# Side-chain replacements in a minibinder against CusF

Target, the Cu/Ag efflux protein CusF from Roseiarcus: MRRLRPVAMAIVALGLATSLAGGQEATSGIFAGHGRVEAVAPGTGALTIVHDDIEGFMPAMEMMYKVKTPDLSRDLRPGDAIDFKIDASTYTVIQVTRVLGAK

Starting design, a 63-residue minibinder: MSREKKKEMLKKIFDKFLEMAEKGEAPEEYFFMKADGVELELSVEESKEEMEKKFKEFMEKLQ

Backbone model:
Amino acid sequence: MRRLRPVAMAIVALGLATSLAGGQEATSGIFAGHGRVEAVAPGTGALTIVHDDIEGFMPAMEMMYKVKTPDLSRDLRPGDAIDFKIDASTYTVIQVTRVLGAK
Amino acid sequence: MSREKKKEMLKKIFDKFLEMAEKGEAPEEYFFMKADGVELELSVEESKEEMEKKFKEFMEKLQ
């Protein structure tokens, strides 16, 4: 005669509605990236950047970005290493710092 | 980043450009991106159908 023991696990979870804001589809905020300038568009200053993964926002890729103001890219040249910040809601570069001596 | 999340993010970028191009509000005459060695270039003068076809082919080539 085999006897099976039912093990009843009753976990009484407090019915706290964890309001996980489930809006993970909407990307917002400011994200920091690192990359290298591939091109600067004349006139608009739009930046084509080859960049690393930007966690939570963008994979490693090359992409053309708008700049918030043309002066952000005025002194940048192809080949420059940069740290930058992007407004995720508009895909616009809002801050750029040239990184000296880095790859 | 997972492959699914990467493709979702690339789709959002494409949809945003398509939206702006359809409104005549694209900030540039073209859009460029390159991922996994695969390039995508779109012109605001292309039809929506041509742009969608190019994006579909781009996505199919990604890993």
């Amino acid at each position: 005669m085999r006897r099976l023991r039912p093990v009843a696990m009753a976990i009484v979870a407090l019915g706290l509605a964890t309001s996980l804001a489930g809006g993970q589809e909407a990307t917002s905020g400011i994200f920091a990236g690192h990359g290298r300038v591939e091109a600067v568009a004349p006139g608009t200053g739009a930046l084509t950047i080859v960049h690393d993964d930007i966690e939570g926002f963008m994979p490693a890729m090359e992409m053309m970005y708008k700049v918030k103001t043309p002066d952000l890219s005025r002194d940048l040249r192809p080949g420059d290493a940069i740290d930058f910040k992007i407004d995720a809601s508009t895909y616009t570069v809002i801050q750029v710092t040239r990184v000296l001596g880095a790859k | 980043m997972s492959r699914e999340k990467k493709k979702e993010m690339l789709k959002k970028i494409f949809d945003k450009f398509l939206e702006m191009a359809e409104k005549g509000e694209a900030p540039e005459e073209y859009f460029f991106m390159k991922a996994d060695g695969v390039e995508l270039e779109l012109s605001v003068e292309e039809s929506k159908e041509e742009m969608e076809k190019k994006f579909k082919e781009f996505m199919e080539k990604l890993q």

The site includes a methionine-rich target strand running from Met61 to Lys66 and the preceding loop, which holds Phe57, Met58 and Pro59. The binder's first strand pairs with the target strand through backbone hydrogen bonds, Phe32 to target Met64 and Lys34 to target Glu62. Its first helix lies against the target loop and reaches target Tyr91.

All structures and outcomes here come from computation, and none from measurement. Each variant is built on and compared with the current lead, initially the starting design.

## 1. Met33 to Asn

Replacing binder Met33 with Asn lowers predicted affinity. The methionine extends from the first strand onto target Met61 and Met63, and the variant cannot be placed reliably. A short polar amide is probably a poor partner for these nonpolar side chains. Met33 stays.

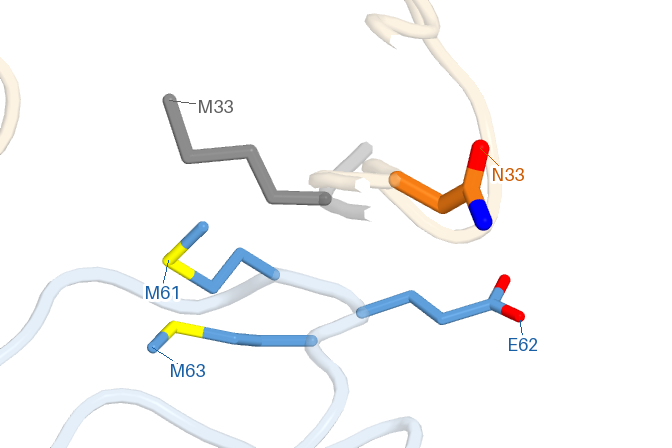
Met33 to Asn, overlaid on the earlier pose near target Met61, Glu62 and Met63, with the old side chain gray, the new one orange and target residues blue. In every panel, a dashed line is a polar contact in that particular model; the text counts only contacts that most of the models share.

## 2. Met9 to Phe and Phe32 to Ile

Binder Met9 to Phe with Phe32 to Ile is predicted to be deleterious. Phe9 meets target Phe57, Met58 and Pro59, as the methionine does. Ile32 keeps the backbone bond to target Met64 but loses the contact with target Glu62. Either that loss or the stiffer ring at position 9 could be responsible, and neither is kept.

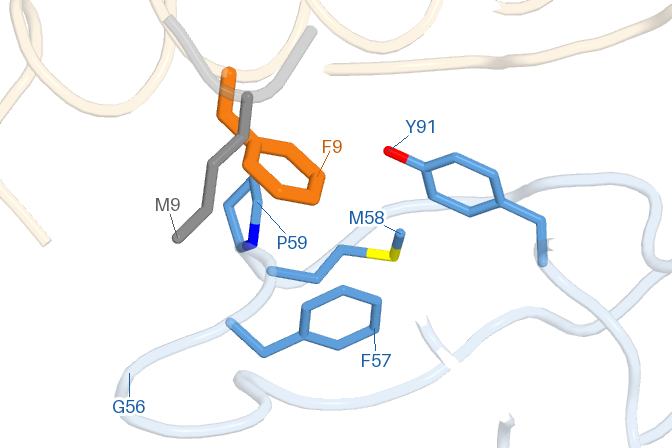
Met9 to Phe beside target Phe57, Met58 and Pro59.

## 3. Lys6 to Ser and Lys34 to Glu

With binder Lys6 changed to Ser and Lys34 to Glu, predicted affinity is much lower. The model finds no dependable binding arrangement. Serine may be too short to reach target Pro59 as Lys6 does, while Glu34 would bring a negative charge beside target Glu62. Both lysines remain.

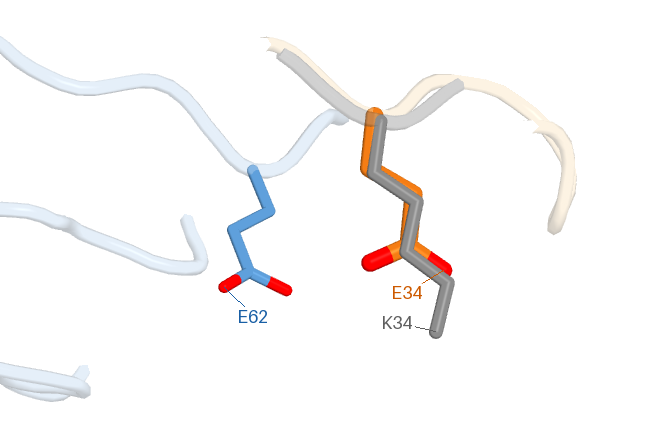
Lys34 to Glu, overlaid on the earlier pose next to target Glu62.

## 4. Met9 to Lys and Lys34 to Leu

The combination of binder Met9 to Lys and Lys34 to Leu comes out far behind in the prediction. Its position on the target is uncertain. Lys9 would put a charge against nonpolar target Phe57, Met58 and Pro59, and Leu34 removes one near acidic target Glu62. Both are plausible costs, and the current lead stands.

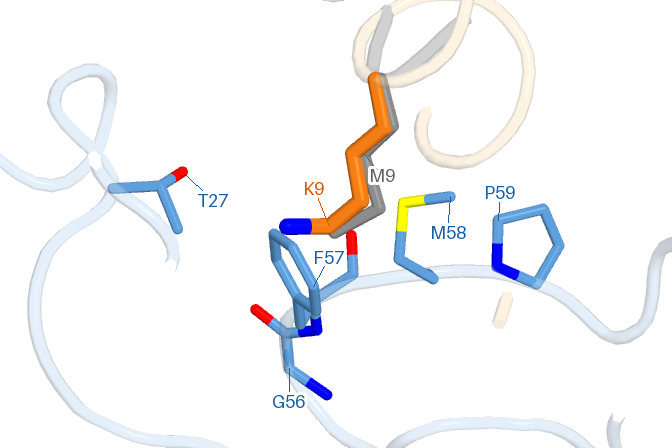
Met9 to Lys, overlaid on the earlier pose by target Phe57, Met58 and Pro59.

## 5. Tyr30 to Phe and Lys34 to Tyr

Changing binder Tyr30 to Phe and Lys34 to Tyr is computed to be strongly unfavorable. No trustworthy pose emerges. Tyr30, which rests on target Met64, loses only a hydroxyl, whereas position 34 trades a flexible cation for a bulky ring at the strand pairing. The second is the larger chemical change, though this variant cannot separate them. Both are dropped.

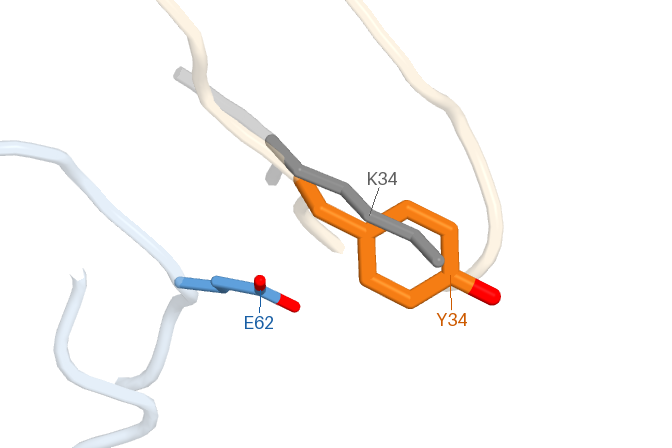
Lys34 to Tyr near target Glu62.

## 6. Glu28 to Tyr and Met33 to Val

Predicted affinity falls when binder Glu28 becomes Tyr and Met33 becomes Val. The docking is unresolved. In the current lead, Glu28 hydrogen-bonds to target Thr44 and touches target Met64, where a ring may not fit. Valine may also fall short of target Met61 and Met63. Neither replacement is retained.

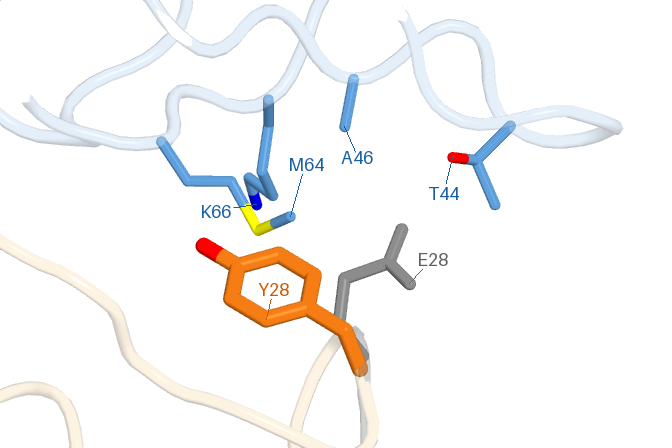
Glu28 to Tyr, overlaid on the earlier pose among target Thr44, Ala46, Met64 and Lys66.

## 7. Met1 to Val and Lys34 to Tyr

Binder Met1 to Val, together with Lys34 to Tyr, gives much lower predicted affinity. Again the binder has no well-defined placement. Valine offers less reach toward target Met58 and Pro59, which Met1 covers. Tyr34 is shared with variant 5, making it the likelier cause without isolating it. The starting design remains the current lead.

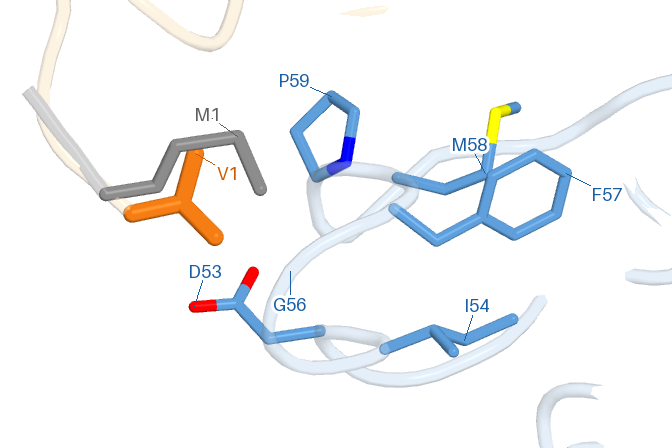
Met1 to Val, overlaid on the earlier pose along the target loop containing Met58 and Pro59.

## 8. Glu8 to Pro and Lys12 to Tyr

Binder Glu8 to Pro plus Lys12 to Tyr comes out behind in the prediction. Tyr12 touches target Ala26 and Tyr91 but gives up the lysine's hydrogen bond to the backbone of target Glu25. Binder Met33 also loses target Met63. Position 8 makes no persistent contact either way, although proline could disturb the helix. The pair is discarded.

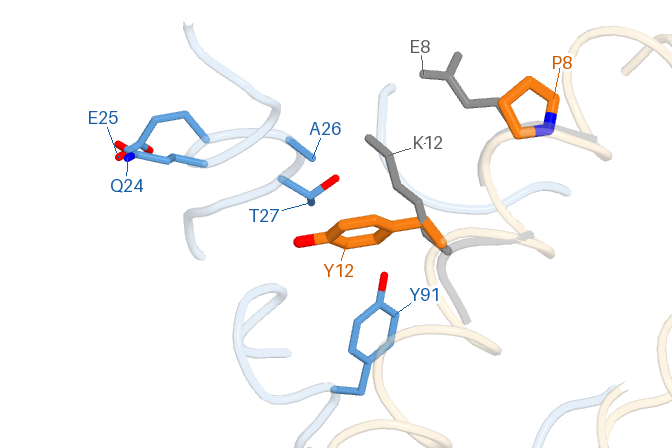
Lys12 to Tyr and Glu8 to Pro near target Glu25, Ala26 and Tyr91.

## 9. Phe31 to Tyr and Lys34 to Val

Replacing binder Phe31 with Tyr and Lys34 with Val is computed to be unfavorable. Phe31 sits against target Met63, whereas Tyr31 only grazes target Met64. Val34 preserves the backbone bond to target Glu62 and also lies against that residue. The added hydroxyl or the lost charge may account for the result, and neither change is kept.

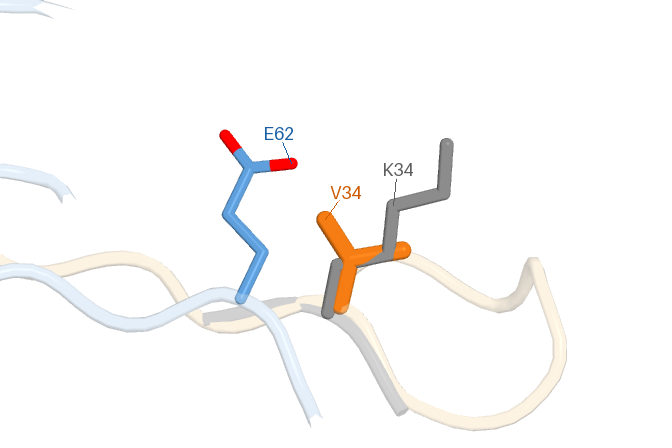
Lys34 to Val beside target Glu62.

## 10. Glu8 to Arg and Ile13 to Tyr

With binder Glu8 changed to Arg and Ile13 to Tyr, predicted affinity is higher. Arg8 forms a salt bridge with target Glu25, where Glu8 had no lasting partner. Tyr13 keeps the isoleucine's contacts with target Met58, Met63 and Tyr91, adds target Tyr65, and hydrogen-bonds to the backbone of target Met64. Its ring suits the nonpolar surroundings while its hydroxyl finds a polar partner.

The binder shifts, bringing Leu10 onto target Pro59 and Ala35 onto target Met61, while Phe31 leaves target Met63. The credit cannot be divided, and both replacements enter the current lead.

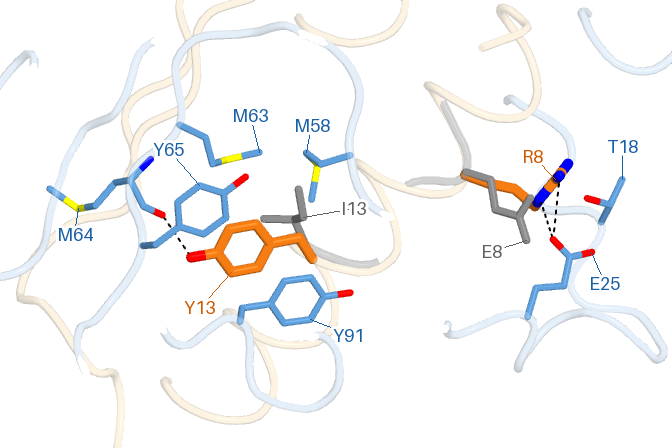
Ile13 to Tyr and Glu8 to Arg near target Glu25, Met58, Met63, Met64, Tyr65 and Tyr91, with the old binder overlaid on the new pose.

## 11. Tyr30 to Phe

On its own, binder Tyr30 to Phe is predicted to be neutral. The ring's contact with target Met64 becomes marginal, but the hydroxyl appears dispensable. This casts further suspicion on Tyr34 in variant 5, although the background differs. Tyr30 stays.

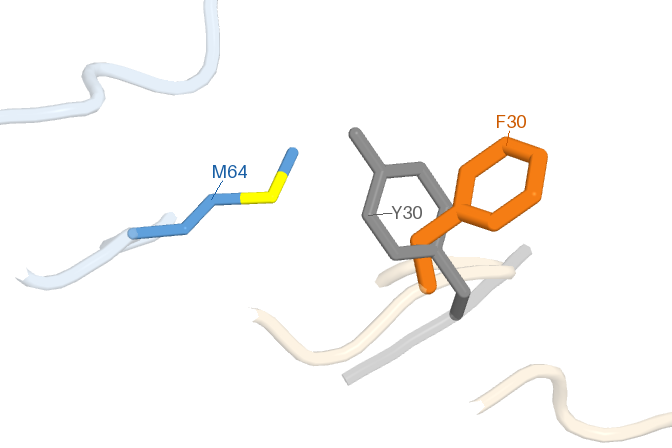
Tyr30 to Phe next to target Met64.

## 12. Met9 to Gly and Leu10 to His

Binder Met9 to Gly with Leu10 to His is predicted to be strongly deleterious. The complex cannot be modelled with confidence. Glycine removes the side chain spanning target Gly56 to Pro59 and tends to weaken helices. Histidine puts a polar ring where leucine meets target Pro59 and Met61. Lost nonpolar packing is a likely explanation, and the current lead is unchanged.

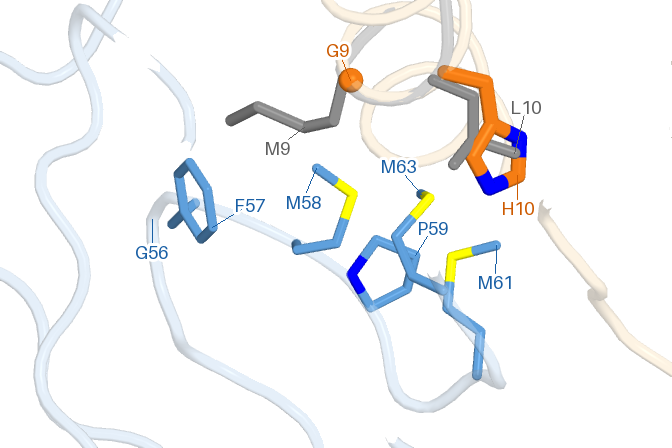
Met9 to Gly and Leu10 to His, overlaid on the earlier pose near target Phe57, Met58, Pro59 and Met61.

## 13. Glu25 to Trp and Tyr30 to Phe

Predicted affinity is essentially unchanged by binder Glu25 to Trp and Tyr30 to Phe. Binder Glu25 has no stable contact, and Trp25 merely brushes target Lys66. Phe30 stays against target Met64. As the pose moves, binder Tyr13 loses target Tyr65 and binder Glu28 loses target Ala46. The large new ring seems to add little, and neither replacement is adopted.

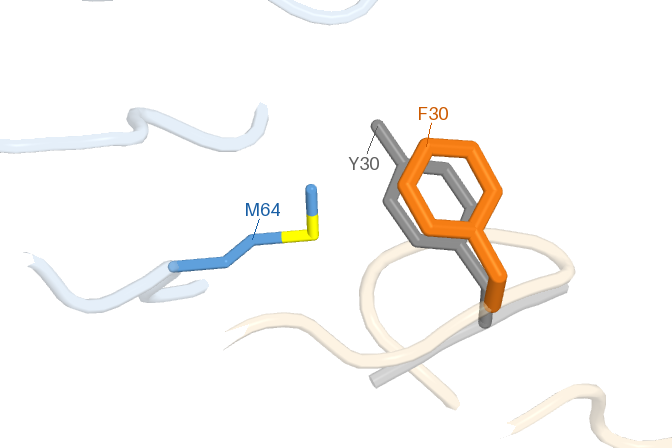
Tyr30 to Phe alongside target Met64.

## 14. Glu28 to Ala and Lys56 to Arg

The variant with binder Glu28 to Ala and Lys56 to Arg comes out far ahead in the prediction. Ala28 retains target Met64 but gives up the glutamate's contact with target Ala46 and its hydrogen bond to target Thr44. The pose shifts, and new backbone hydrogen bonds join binder Glu25 to target Lys66 and binder Pro27 to target Thr44. Binder Met20 reaches target Lys66, while Leu10 loses target Pro59 and Phe32 loses target Thr48.

A smaller residue probably lets the binder loop settle closer. Position 56, in the second helix, has no sustained target contact before or after, but an indirect contribution is possible. Both replacements are carried forward.

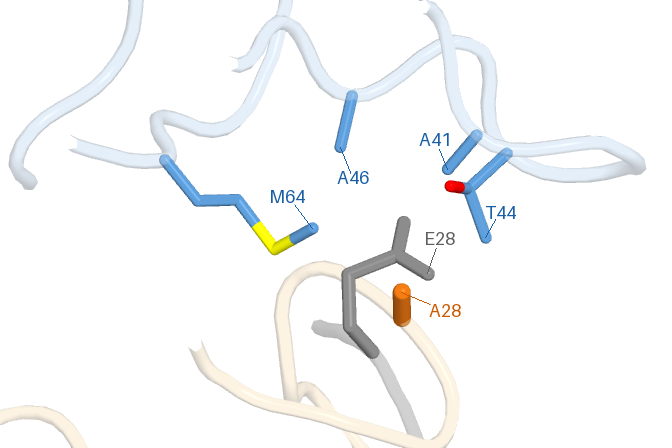
Glu28 to Ala near target Ala41, Thr44, Ala46 and Met64.

## 15. Leu10 to Met

Binder Leu10 to Met sharply lowers predicted affinity. Both side chains touch target Met61. Binder Phe32 regains target Thr48, but the backbone bond from binder Glu25 to target Lys66 disappears. The longer side chain may change how the helix seats, though these contacts hardly explain so large an effect. It is not kept.

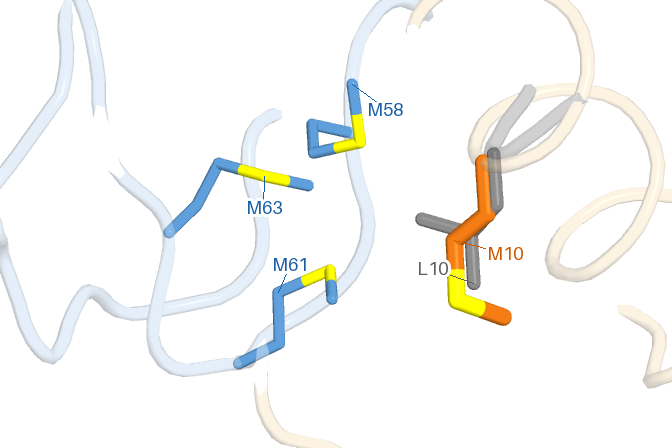
Leu10 to Met near target Met58, Met61 and Met63.

## 16. Leu10 to Val

Changing binder Leu10 to Val is predicted to be beneficial. Valine keeps target Met61 and adds target Pro59. Elsewhere, binder Arg8 lies more closely against target Glu25, Phe31 meets target Met64, and Phe32 recovers target Thr48. Taken with the methionine result, this suggests that a compact nonpolar residue lets the helix fit more snugly. Val10 joins the current lead.

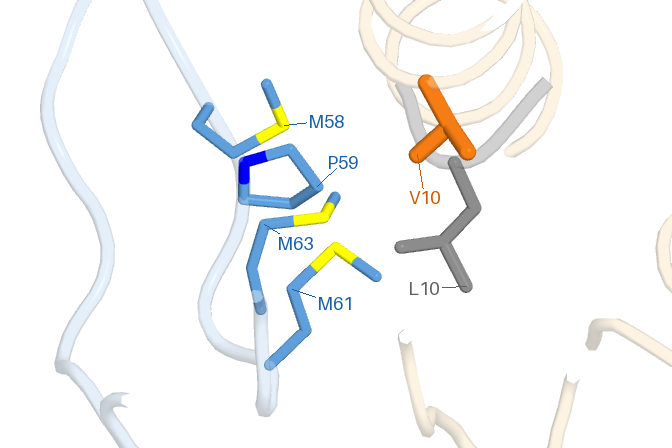
Leu10 to Val among target Met58, Pro59, Met61 and Met63.

## 17. Lys16 to Glu and Ala28 to Arg

Binder Lys16 to Glu with Ala28 to Arg is computed to be highly unfavorable. Position 16 still touches target Tyr91, but Arg28 loses the alanine's hold on target Met64. Binder Arg8 and Met9 part from target Glu25, breaking the salt bridge. Binder Lys12 gains a hydrogen bond to target Thr27 and Glu29 reaches target Thr44, apparently without compensating. Bulk at 28 or charge reversal at 16 could be responsible, and both are dropped.

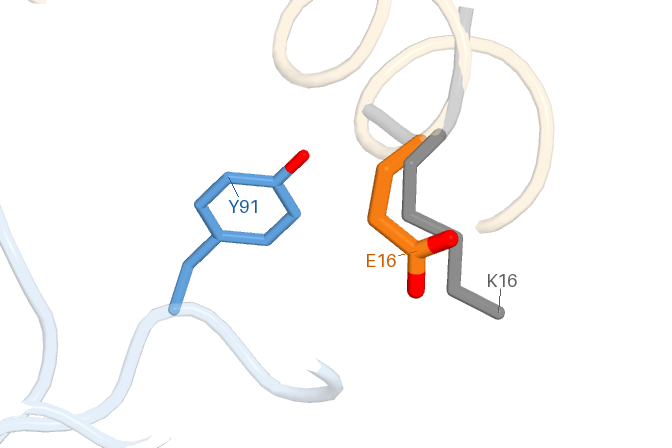
Lys16 to Glu beside target Tyr91, with the old binder overlaid on the new pose.

## 18. Phe32 to Leu

Binder Phe32 to Leu comes out about level in the prediction. Leucine loses target Thr48 but preserves the contact with target Glu62 and the backbone bond to target Met64. An aromatic ring therefore seems unnecessary here. The current lead keeps Phe32.

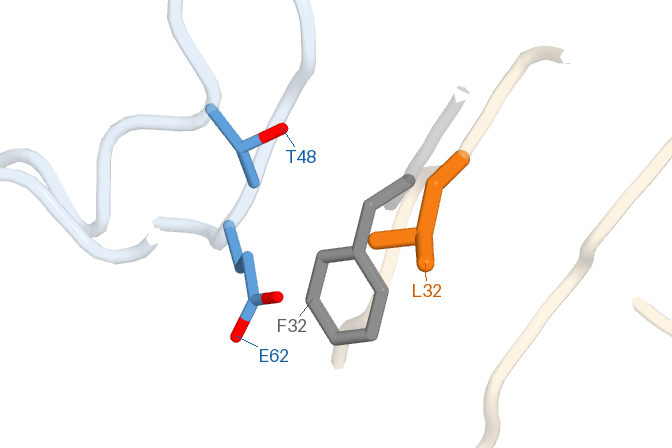
Phe32 to Leu near target Thr48 and Glu62.

## 19. Ala28 to Val

Predicted affinity is much lower with binder Ala28 changed to Val. Valine keeps target Met64 and adds target Lys66, yet binder Met20 loses that lysine, and Arg8 and Met9 no longer lie against target Glu25. Even modest extra bulk in this loop appears to displace the rest of the binder. Ala28 stays.

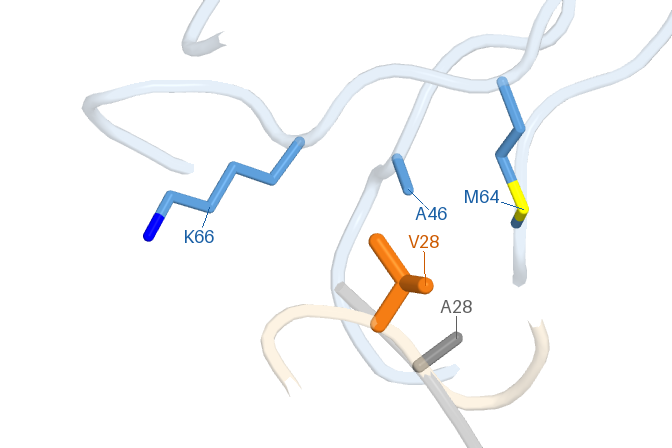
Ala28 to Val near target Ala46, Met64 and Lys66, with the old binder overlaid on the new pose.

## The final design

Variant 16 is the best overall, with a confidently modelled interface and much higher predicted affinity than the start. It carries Glu8 to Arg, Leu10 to Val, Ile13 to Tyr, Glu28 to Ala and Lys56 to Arg.

Final sequence: MSREKKKRMVKKYFDKFLEMAEKGEAPAEYFFMKADGVELELSVEESKEEMEKKFREFMEKLQ

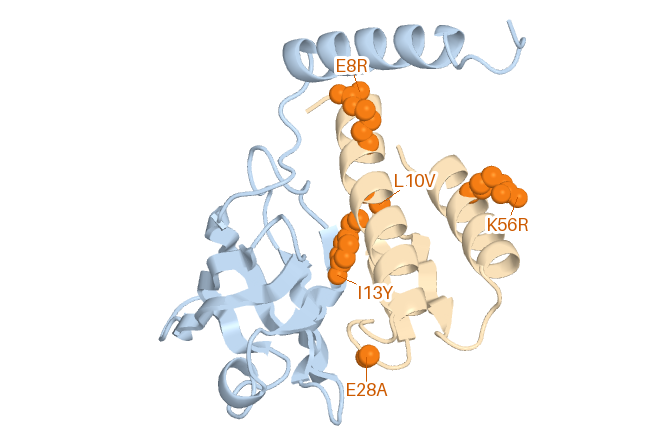
The final complex, with the target pale blue, the binder pale orange and side chains that differ from the start as orange spheres.

## What CusF wants from a binder

The predictions favor a binder strand paired with target Glu62 and Met64, flanked by nonpolar cover for the target's methionines and Pro59. Single replacements support Met over Asn at binder position 33, Val over Leu or Met at 10, and Ala over Val at 28. Position 30 accepts Tyr or Phe, and position 32 accepts Phe or Leu.

From paired replacements, and so less firmly, they favor Tyr13 reaching the backbone of target Met64, Arg8 opposite target Glu25, Met9 across the target loop, and Lys34 beside target Glu62. Every variant that replaces Lys34 is predicted to be worse, though each carries another change.

The predictions argue against polar or charged groups on the nonpolar patch, a long side chain at binder position 10, and anything larger than alanine at 28. At this site, a new contact is worth little if it unseats the rest of the binder.